The target was an MGMT family protein.

Target sequence: MSDFAGRVYDLLLKVPEGKVTTYKVLAEMLGTKAYRAVGQVLKRNPDAPKVPCHRVVNSDGRLGGFMGERDGEAIEKKINLLRKEGVVVKDGQVMRFEKLLWKGEEKE

Starting antibody Fv, numbered sequentially along each chain: VH: QVQLQQSGPELEKPGASVKISCKASGYTFTNSTMNWVKQSHGKSLEWIGLIYVGNGFTSYNQKFRGKATLTVDKSSSTAYMDLLSLTSEDSAVYFCARHEIGSDLKEYWGSGTPVTVSS VL: DIELTQSPAIMSASPGEKVTMTCSASSSVILVHWYQQKSGTSPKRWIYDTSNLDSGVPGRFSGSGSGNSYSLTISSVEAEDDATYYCQQVLYEPITFGSGTKVEIK

Computed backbone of the complex, before any changes:
Amino acid sequence: MSDFAGRVYDLLLKVPEGKVTTYKVLAEMLGTKAYRAVGQVLKRNPDAPKVPCHRVVNSDGRLGGFMGERDGEAIEKKINLLRKEGVVVKDGQVMRFEKLLWKGEEKE
Amino acid sequence: QVQLQQSGPELEKPGASVKISCKASGYTFTNSTMNWVKQSHGKSLEWIGLIYVGNGFTSYNQKFRGKATLTVDKSSSTAYMDLLSLTSEDSAVYFCARHEIGSDLKEYWGSGTPVTVSS
Amino acid sequence: DIELTQSPAIMSASPGEKVTMTCSASSSVILVHWYQQKSGTSPKRWIYDTSNLDSGVPGRFSGSGSGNSYSLTISSVEAEDDATYYCQQVLYEPITFGSGTKVEIK
Repeated sequence: MSDFAGRVYDLLLKVPEGKVTTYKVLAEMLGTKAYRAVGQVLKRNPDAPKVPCHRVVNSDGRLGGFMGERDGEAIEKKINLLRKEGVVVKDGQVMRFEKLLWKGEEKE
Repeated sequence: QVQLQQSGPELEKPGASVKISCKASGYTFTNSTMNWVKQSHGKSLEWIGLIYVGNGFTSYNQKFRGKATLTVDKSSSTAYMDLLSLTSEDSAVYFCARHEIGSDLKEYWGSGTPVTVSS
Repeated sequence: DIELTQSPAIMSASPGEKVTMTCSASSSVILVHWYQQKSGTSPKRWIYDTSNLDSGVPGRFSGSGSGNSYSLTISSVEAEDDATYYCQQVLYEPITFGSGTKVEIK
């Protein structure tokens, strides 16, 4: 199984709990800068949060949307999922973003 | 500035194995992927597979499963491809190509390693 | 596997001419990359994500397309454009390259 969505989900499953990644990292791991196409795939995630799309944020560490929504209820759910994993979000910004950013490295 | 130095030409007999190296110089510690590509004389490019340097995870073209094995040695900044059970169909130039993750998809190619399998 | 068929396989052009080549995918892809390969050298990514020129690529090059059909255009060819051009899709495994278009100048 090697369609685009499946490849995105396979990469996402490698993002450790307590880390975040970005649309940019996922797209570039697939050899493209089509960040919006990755976003559409995440919108259609059939198995959240087991396939952890809540761990995907913008390149500047800001949250962006969750499950295709940007309203306050959806954003609060994303924040809660991240906080359960030890990722602190203030004013829509992931705290310590540079330290928490996963780019495909092995878990220490 | 990143350069990829590939090991030199190989001349082998059928049934032998070869290990091709691809060493990155000027390498930063940014995570990257290393792709391997085959080009037979006068033909197009065939993707063999890739390895994510940061975690060692590999993905292979099914055509090359059992033929090629991709590994990395982070301490020497070197990627390797082993080709097993060589036949004349494996005669080609083999390229490594590296792109950086999170750095606007910068991409670098090695100069190629010719492999000739005698009949 | 997604097959990428390029047309024409070979073309000749004089300096200053407009050249267009096509890449047809056996099923819909979202984007293609284009590579330039000069004789005796490694391929070099030329256009990425359908229409974006890589660093250092002259402005006379452009790319377009969607779905199953993509093209590369050189608005006014120069002698240095003598090369083989390959399209590539990367979003579906296995990653595949097109059959190639050889551009001969003069």

All structures and binding outcomes were computational predictions, not laboratory measurements.

## Design 1: VH Ile101

The starting Fv, the first template, received aspartate in place of VH Ile101, a CDR-H3 residue that rested against target Val25 and Met29. Predicted engagement of the target waned sharply, and the template was kept. No reliable pose emerged, probably because a carboxylate is costly to bury against nonpolar side chains.

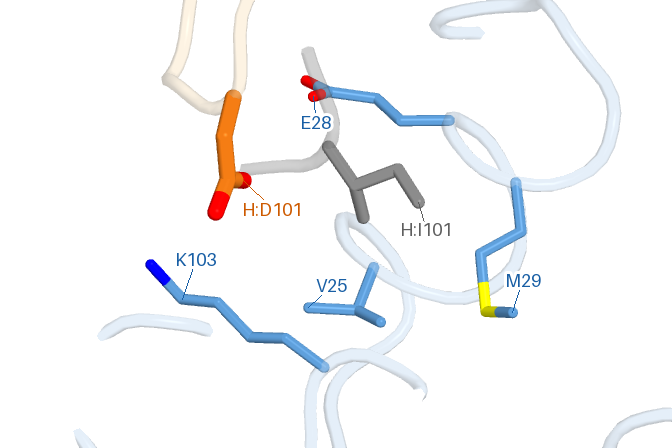
Aspartate (orange) in place of VH Ile101 (gray), superposed on the template pose, with target Val25, Glu28, Met29 and Lys103 in blue. These views use one predicted model apiece and draw its polar contacts as dashes; the text follows the consensus of the predictions, so the two can differ.

## Design 2: VH Tyr52

Arginine was put in place of VH Tyr52 in CDR-H2. The tyrosine lay against target Leu11 and Met29 and hydrogen-bonded to the Met29 backbone. If tested, this design would be expected to come out far behind the template. It could not be placed with confidence, suggesting that a flexible cation was a poor match for this hydrophobic patch.

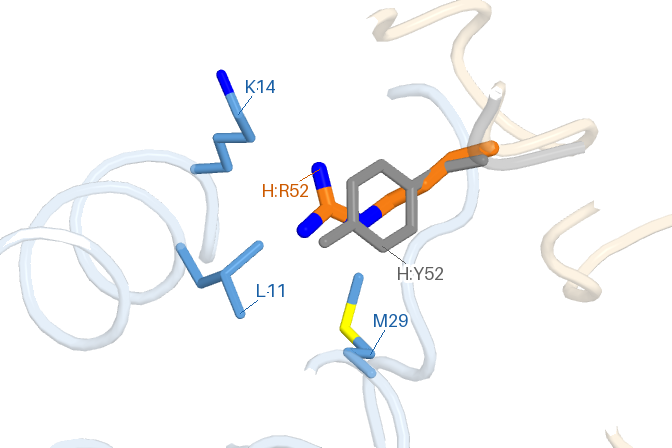
Arginine in place of VH Tyr52, superposed on the template pose, with target Leu11, Lys14 and Met29.

## Design 3: VH Gly56

This design carried arginine in place of VH Gly56, a CDR-H2 residue with no persistent target contact. The substitution was predicted to be beneficial for binding, and the design became the template. Arg56 formed a salt bridge with target Glu106, while VH His99 lost its hydrogen bond to the backbone of target Glu28. The gain may have come from reaching Glu106 or from stiffening the loop by removing a glycine.

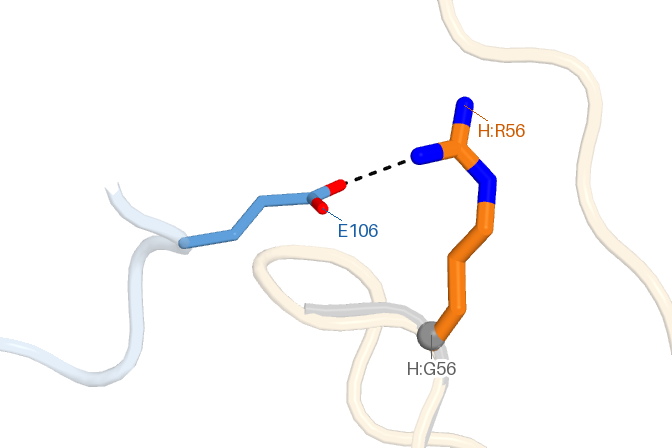
Arginine in place of VH Gly56, with target Glu106.

## Design 4: VL Leu31

Isoleucine was introduced in place of VL Leu31, which grazed target Thr32 and Ala34 from CDR-L1. Following the substitution, the modelled complex showed essentially unchanged binding, and the template stayed. Ile31 brushed only Thr32. VH His99 regained its bond to target Glu28, and VL Asp49 lost its packing against target Lys33. Such a marginal position could apparently take either isomer.

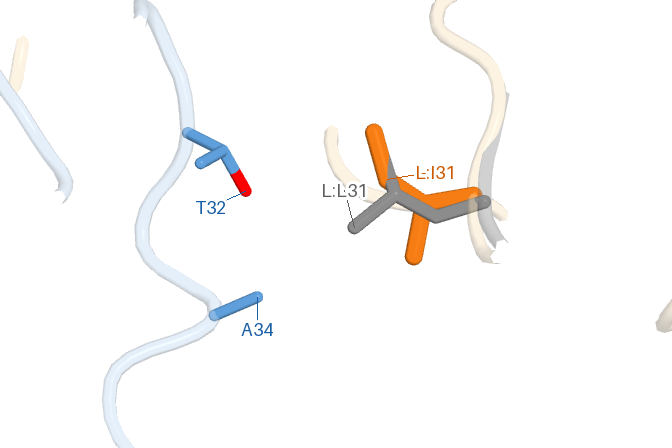
Isoleucine in place of VL Leu31, with target Thr32 and Ala34.

## Design 5: VL His33

Asparagine stood in place of VL His33, a CDR-L1 residue hydrogen-bonded to the backbone of target Gly31. Set against the template, the variant was a much weaker predicted binder. Its pose was uncertain. Asparagine can also donate hydrogen bonds, but it may have been too short to reach the target backbone.

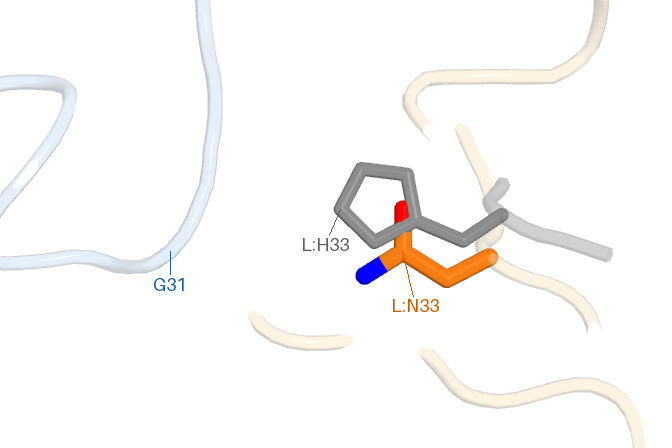
Asparagine in place of VL His33, with target Gly31.

## Design 6: VH Ile101

Lysine was put in place of VH Ile101, the CDR-H3 contact for target Val25 and Met29. Owing to this substitution, the computed interaction was severely undermined. No dependable pose was found. Since either charge had now fared badly here, this face of the target helix seemed to require a nonpolar partner.

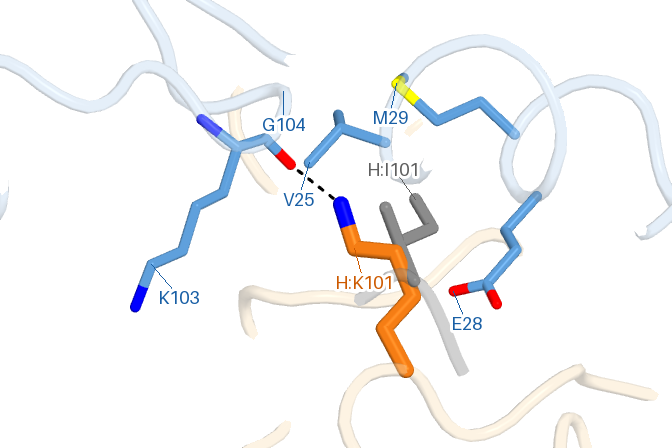
Lysine in place of VH Ile101, with target Val25, Glu28, Met29, Lys103 and Gly104.

## Design 7: VH Gly102

This design had tyrosine in place of VH Gly102, whose backbone hydrogen-bonded to target Glu28 from CDR-H3. Modelled engagement of the target fell steeply. Tyr102 kept that bond and pressed against target Lys24, Val25, Leu101 and Lys103. However, the backbones of VH Ser103 and Asp104 lost their bonds to Glu28, and VH Asn55 lost a bond to the backbone of target Gly104. The ring probably made room for itself at the expense of these polar contacts.

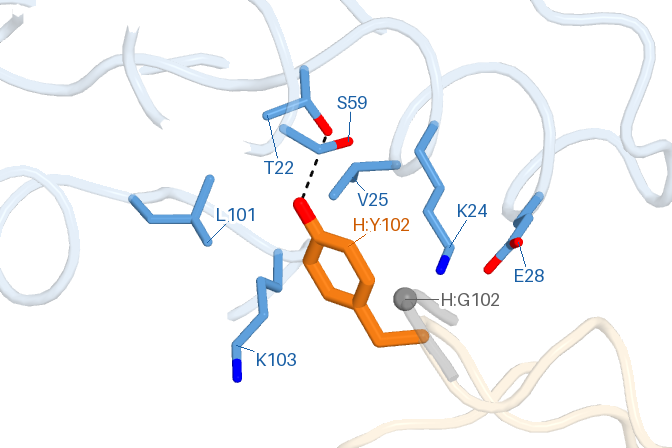
Tyrosine in place of VH Gly102, with target residues including Lys24, Val25, Glu28, Leu101 and Lys103.

## Design 8: VH Asn31

Leucine was introduced in place of VH Asn31, which leaned on target Lys103 from CDR-H1. In a test, the variant would be expected to finish behind the template. Leu31 still met Lys103, and VH His99 recovered its bond to target Glu28. Meanwhile, VH Leu105 lost its backbone bond to Glu28 and VL Asp49 its packing against target Lys33. The cost may have been indirect, as the local contact did not explain it.

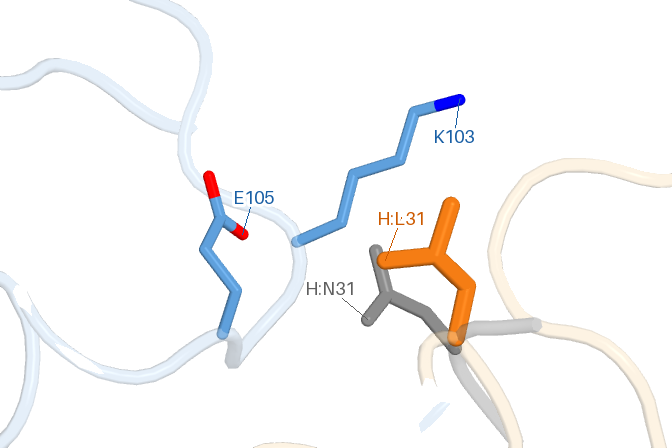
Leucine in place of VH Asn31, with target Lys103 and Glu105.

## Design 9: VL Asp49

Threonine stood in place of VL Asp49 in CDR-L2. The aspartate sat against target Thr32 and Lys33, hydrogen-bonding to the former and to the backbone of the latter. The substitution was predicted to be highly detrimental to binding. No credible pose resulted, perhaps because a single hydroxyl could not reproduce the bonding geometry of the carboxylate.

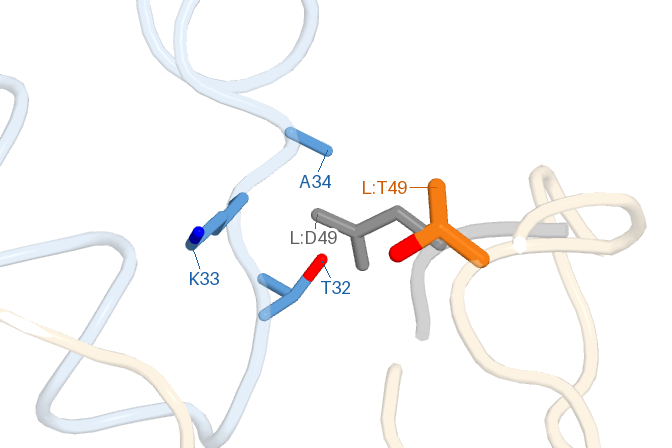
Threonine in place of VL Asp49, with target Thr32, Lys33 and Ala34.

## Design 10: VH Tyr52

Asparagine was put in place of VH Tyr52, which covered target Leu11 and Met29 and bonded to the Met29 backbone. After this substitution, the complex showed greatly impaired binding in the prediction. The binder's position was unresolved. Together with the arginine result, this implied that hydrogen-bonding capacity alone could not replace the ring's reach and nonpolar surface.

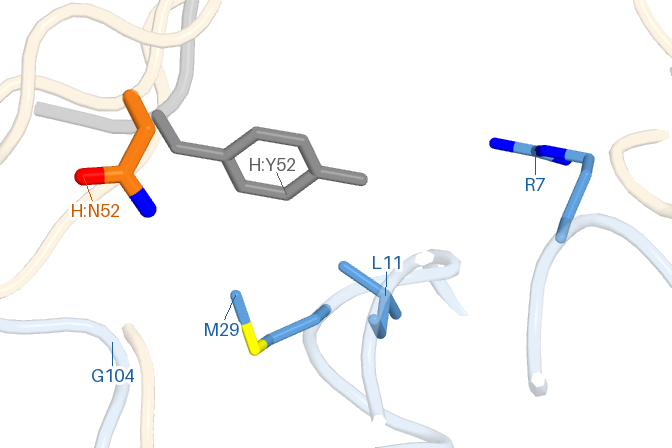
Asparagine in place of VH Tyr52, superposed on the template pose, with target Arg7, Leu11, Met29 and Gly104.

## Design 11: VH Gly102

This design carried arginine in place of VH Gly102, a backbone partner of target Glu28. Compared with the template, it was computed to be a far weaker binder. It yielded no trustworthy pose. With tyrosine also disfavored, the likeliest reading was that this part of CDR-H3 lacked room for a large side chain or relied on glycine's backbone freedom.

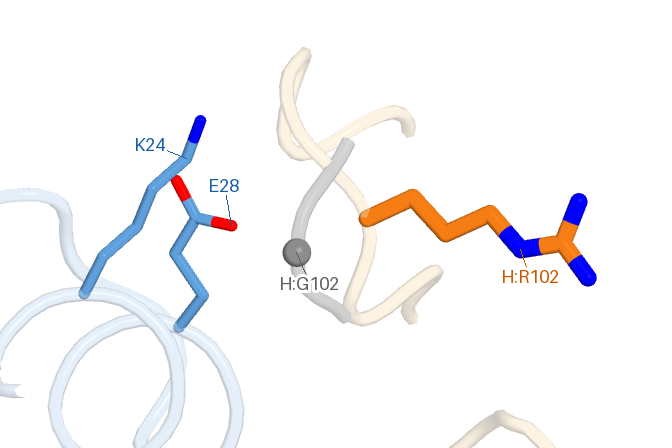
Arginine in place of VH Gly102, with target Lys24 and Glu28.

## Design 12: VL Tyr92

Asparagine was introduced in place of VL Tyr92, a CDR-L3 residue lying against target Asp3 and Phe4. As a result, the predicted interaction was reinforced, and this design, which retained VH Arg56, became the template. Asn92 only skimmed target Ser2, Asp3, Phe4 and Arg7, and VL Asp49 lost its packing against target Lys33. These contacts did not account for the gain, although a smaller polar residue may have sat more easily beside the target's N-terminal segment.

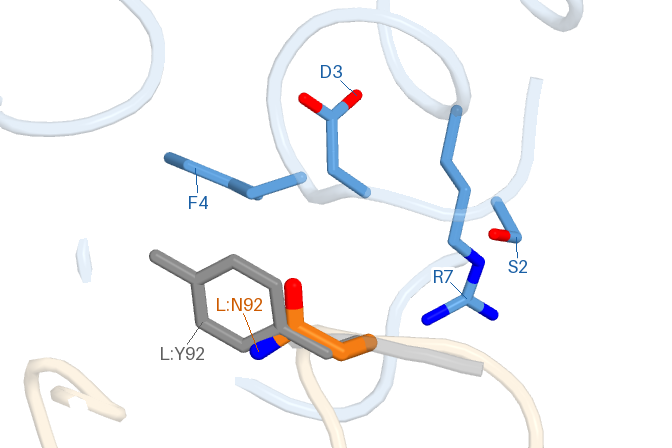
Asparagine in place of VL Tyr92, with target Ser2, Asp3, Phe4 and Arg7.

## Design 13: VH Asp104

Valine stood in place of VH Asp104 in CDR-H3. The aspartate formed salt bridges with target Lys24 and Lys33 while lying near the like-charged target Glu28. Predicted engagement of the target dropped drastically. The variant could not be reliably positioned, suggesting that pairing with the lysines far outweighed any repulsion from Glu28.

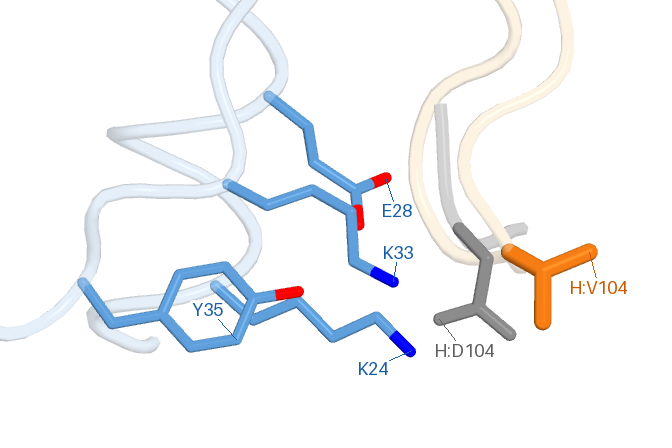
Valine in place of VH Asp104, superposed on the template pose, with target Lys24, Glu28, Lys33 and Tyr35.

## Design 14: VH Arg56

Proline was put in place of VH Arg56, the CDR-H2 salt-bridge partner of target Glu106. If tested, the design would be expected to come out about level with the template, which was kept. Pro56 rested against Glu106. VH Asn55 traded packing and a hydrogen bond at target Gly104 for contact with target Glu105, and VH Phe57 reached target Leu11. The salt bridge thus appeared replaceable, and both arginine and proline may have served by touching Glu106 and restraining the loop.

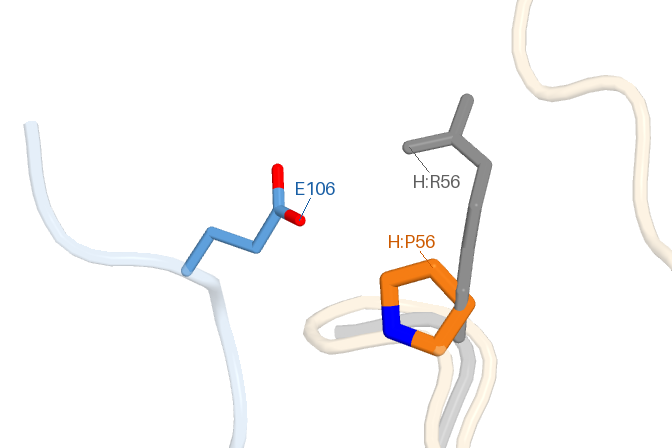
Proline in place of VH Arg56, with target Glu106.

## Design 15: VH Leu105

This design had glutamate in place of VH Leu105, a CDR-H3 residue nestled among target Glu28, Gly31, Thr32 and Lys33. The substitution was computed to be very harmful to binding. Glu105 made no lasting target contact. It probably gave up nonpolar packing while bringing a negative charge toward Glu28.

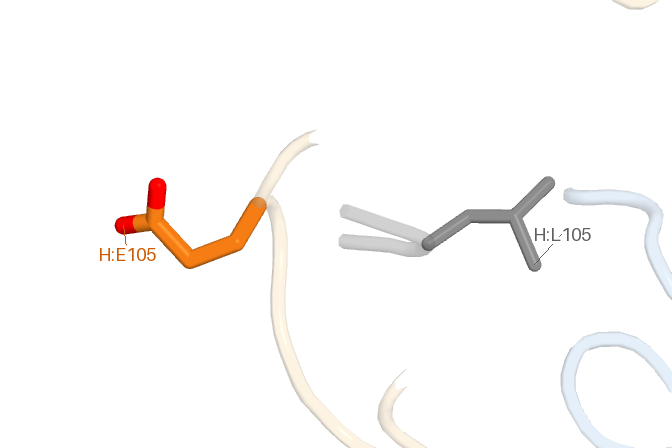
Glutamate in place of VH Leu105, with the template superposed on the variant's pose.

## Design 16: VL Glu93

Leucine was introduced in place of VL Glu93 in CDR-L3. The glutamate lay along target Arg7, formed a salt bridge with it, and shared a backbone-to-backbone hydrogen bond with target Ser2. Following the substitution, modelled binding was about the same, and the template was retained. Leu93 preserved the backbone bond and packed against both Ser2 and Arg7, which may have compensated for the missing charge pair.

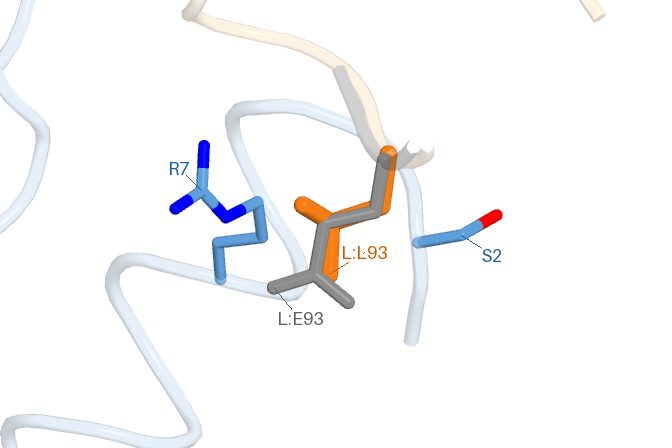
Leucine in place of VL Glu93, with target Ser2 and Arg7.

## Design 17: VL Ile95

Proline stood in place of VL Ile95, a CDR-L3 residue without a consistent target contact. Set beside the template, the variant was a much poorer predicted binder. Pro95 made no stable contact either, but VL Leu91 lost its backbone bond to target Arg7, and VL Glu93 lost both its packing and its salt bridge there. Proline likely reshaped the loop that presented these residues.

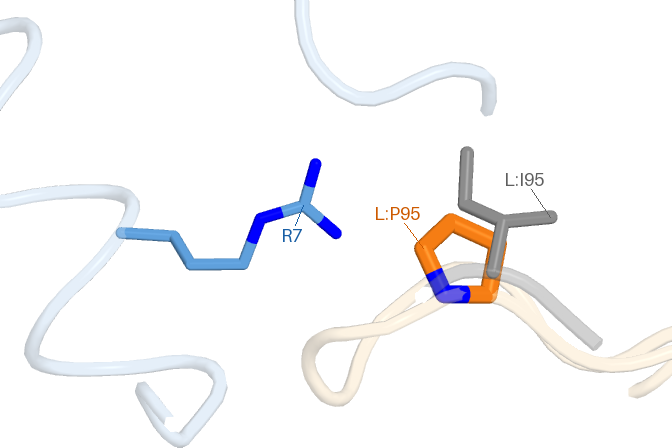
Proline in place of VL Ile95, with target Arg7.

## Design 18: VH Asn31

Leucine was again put in place of VH Asn31, the CDR-H1 neighbor of target Lys103, now on the template containing VL Asn92. The predicted interaction was essentially undisturbed, and the substitution was not adopted. Leu31 maintained the Lys103 contact, with no changes elsewhere. The contrast with design 8 suggested that its effect depended on the template.

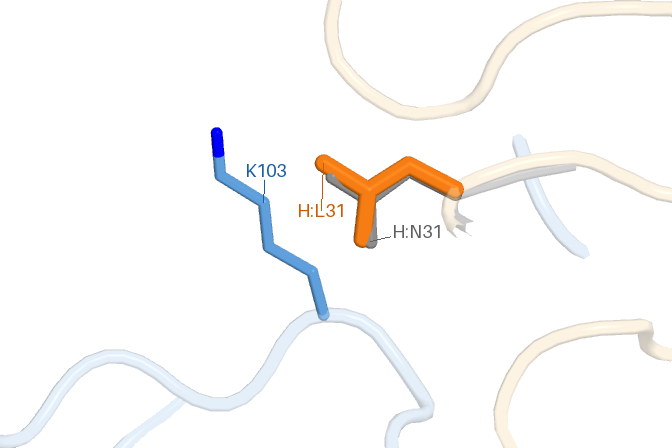
Leucine in place of VH Asn31, with target Lys103.

## Final design and target preferences

The best design was design 12, with arginine in place of VH Gly56 and asparagine in place of VL Tyr92. It was predicted to bind better than the starting Fv, and its confidently modelled interface also included a salt bridge from VH framework Lys74 to target Glu106.

Final sequence: VH: QVQLQQSGPELEKPGASVKISCKASGYTFTNSTMNWVKQSHGKSLEWIGLIYVGNRFTSYNQKFRGKATLTVDKSSSTAYMDLLSLTSEDSAVYFCARHEIGSDLKEYWGSGTPVTVSS VL: DIELTQSPAIMSASPGEKVTMTCSASSSVILVHWYQQKSGTSPKRWIYDTSNLDSGVPGRFSGSGSGNSYSLTISSVEAEDDATYYCQQVLNEPITFGSGTKVEIK

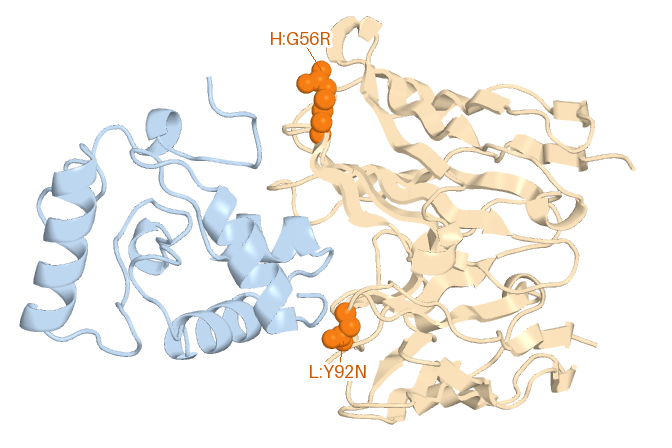
The final complex, with the target in pale blue, the binder in pale orange and side chains differing from the start as orange spheres.

The predictions favored a hydrophobic center, with an aromatic residue at VH 52 and an aliphatic one at VH 101 covering target Leu11, Val25 and Met29. Around target Glu28, they favored glycine at VH 102, an acid at VH 104 to pair with target Lys24 and Lys33, and a nonpolar side chain at VH 105. VL His33 and Asp49 supplied the preferred hydrogen bonds to the target loop from Gly31 to Lys33.

The periphery allowed more choice. Arginine improved on glycine at VH 56, where proline did about as well, and asparagine was preferred to tyrosine at VL 92. Isoleucine at VL 31 and leucine at VL 93 were tolerated, whereas leucine at VH 31 was neutral at best. The predictions argued against charge at the central hydrophobic contacts, loss of the ring at VH 52, bulk at VH 102, removal of the acid at VH 104, shorter or uncharged replacements at VL 33 and VL 49 respectively, and proline at VL 95.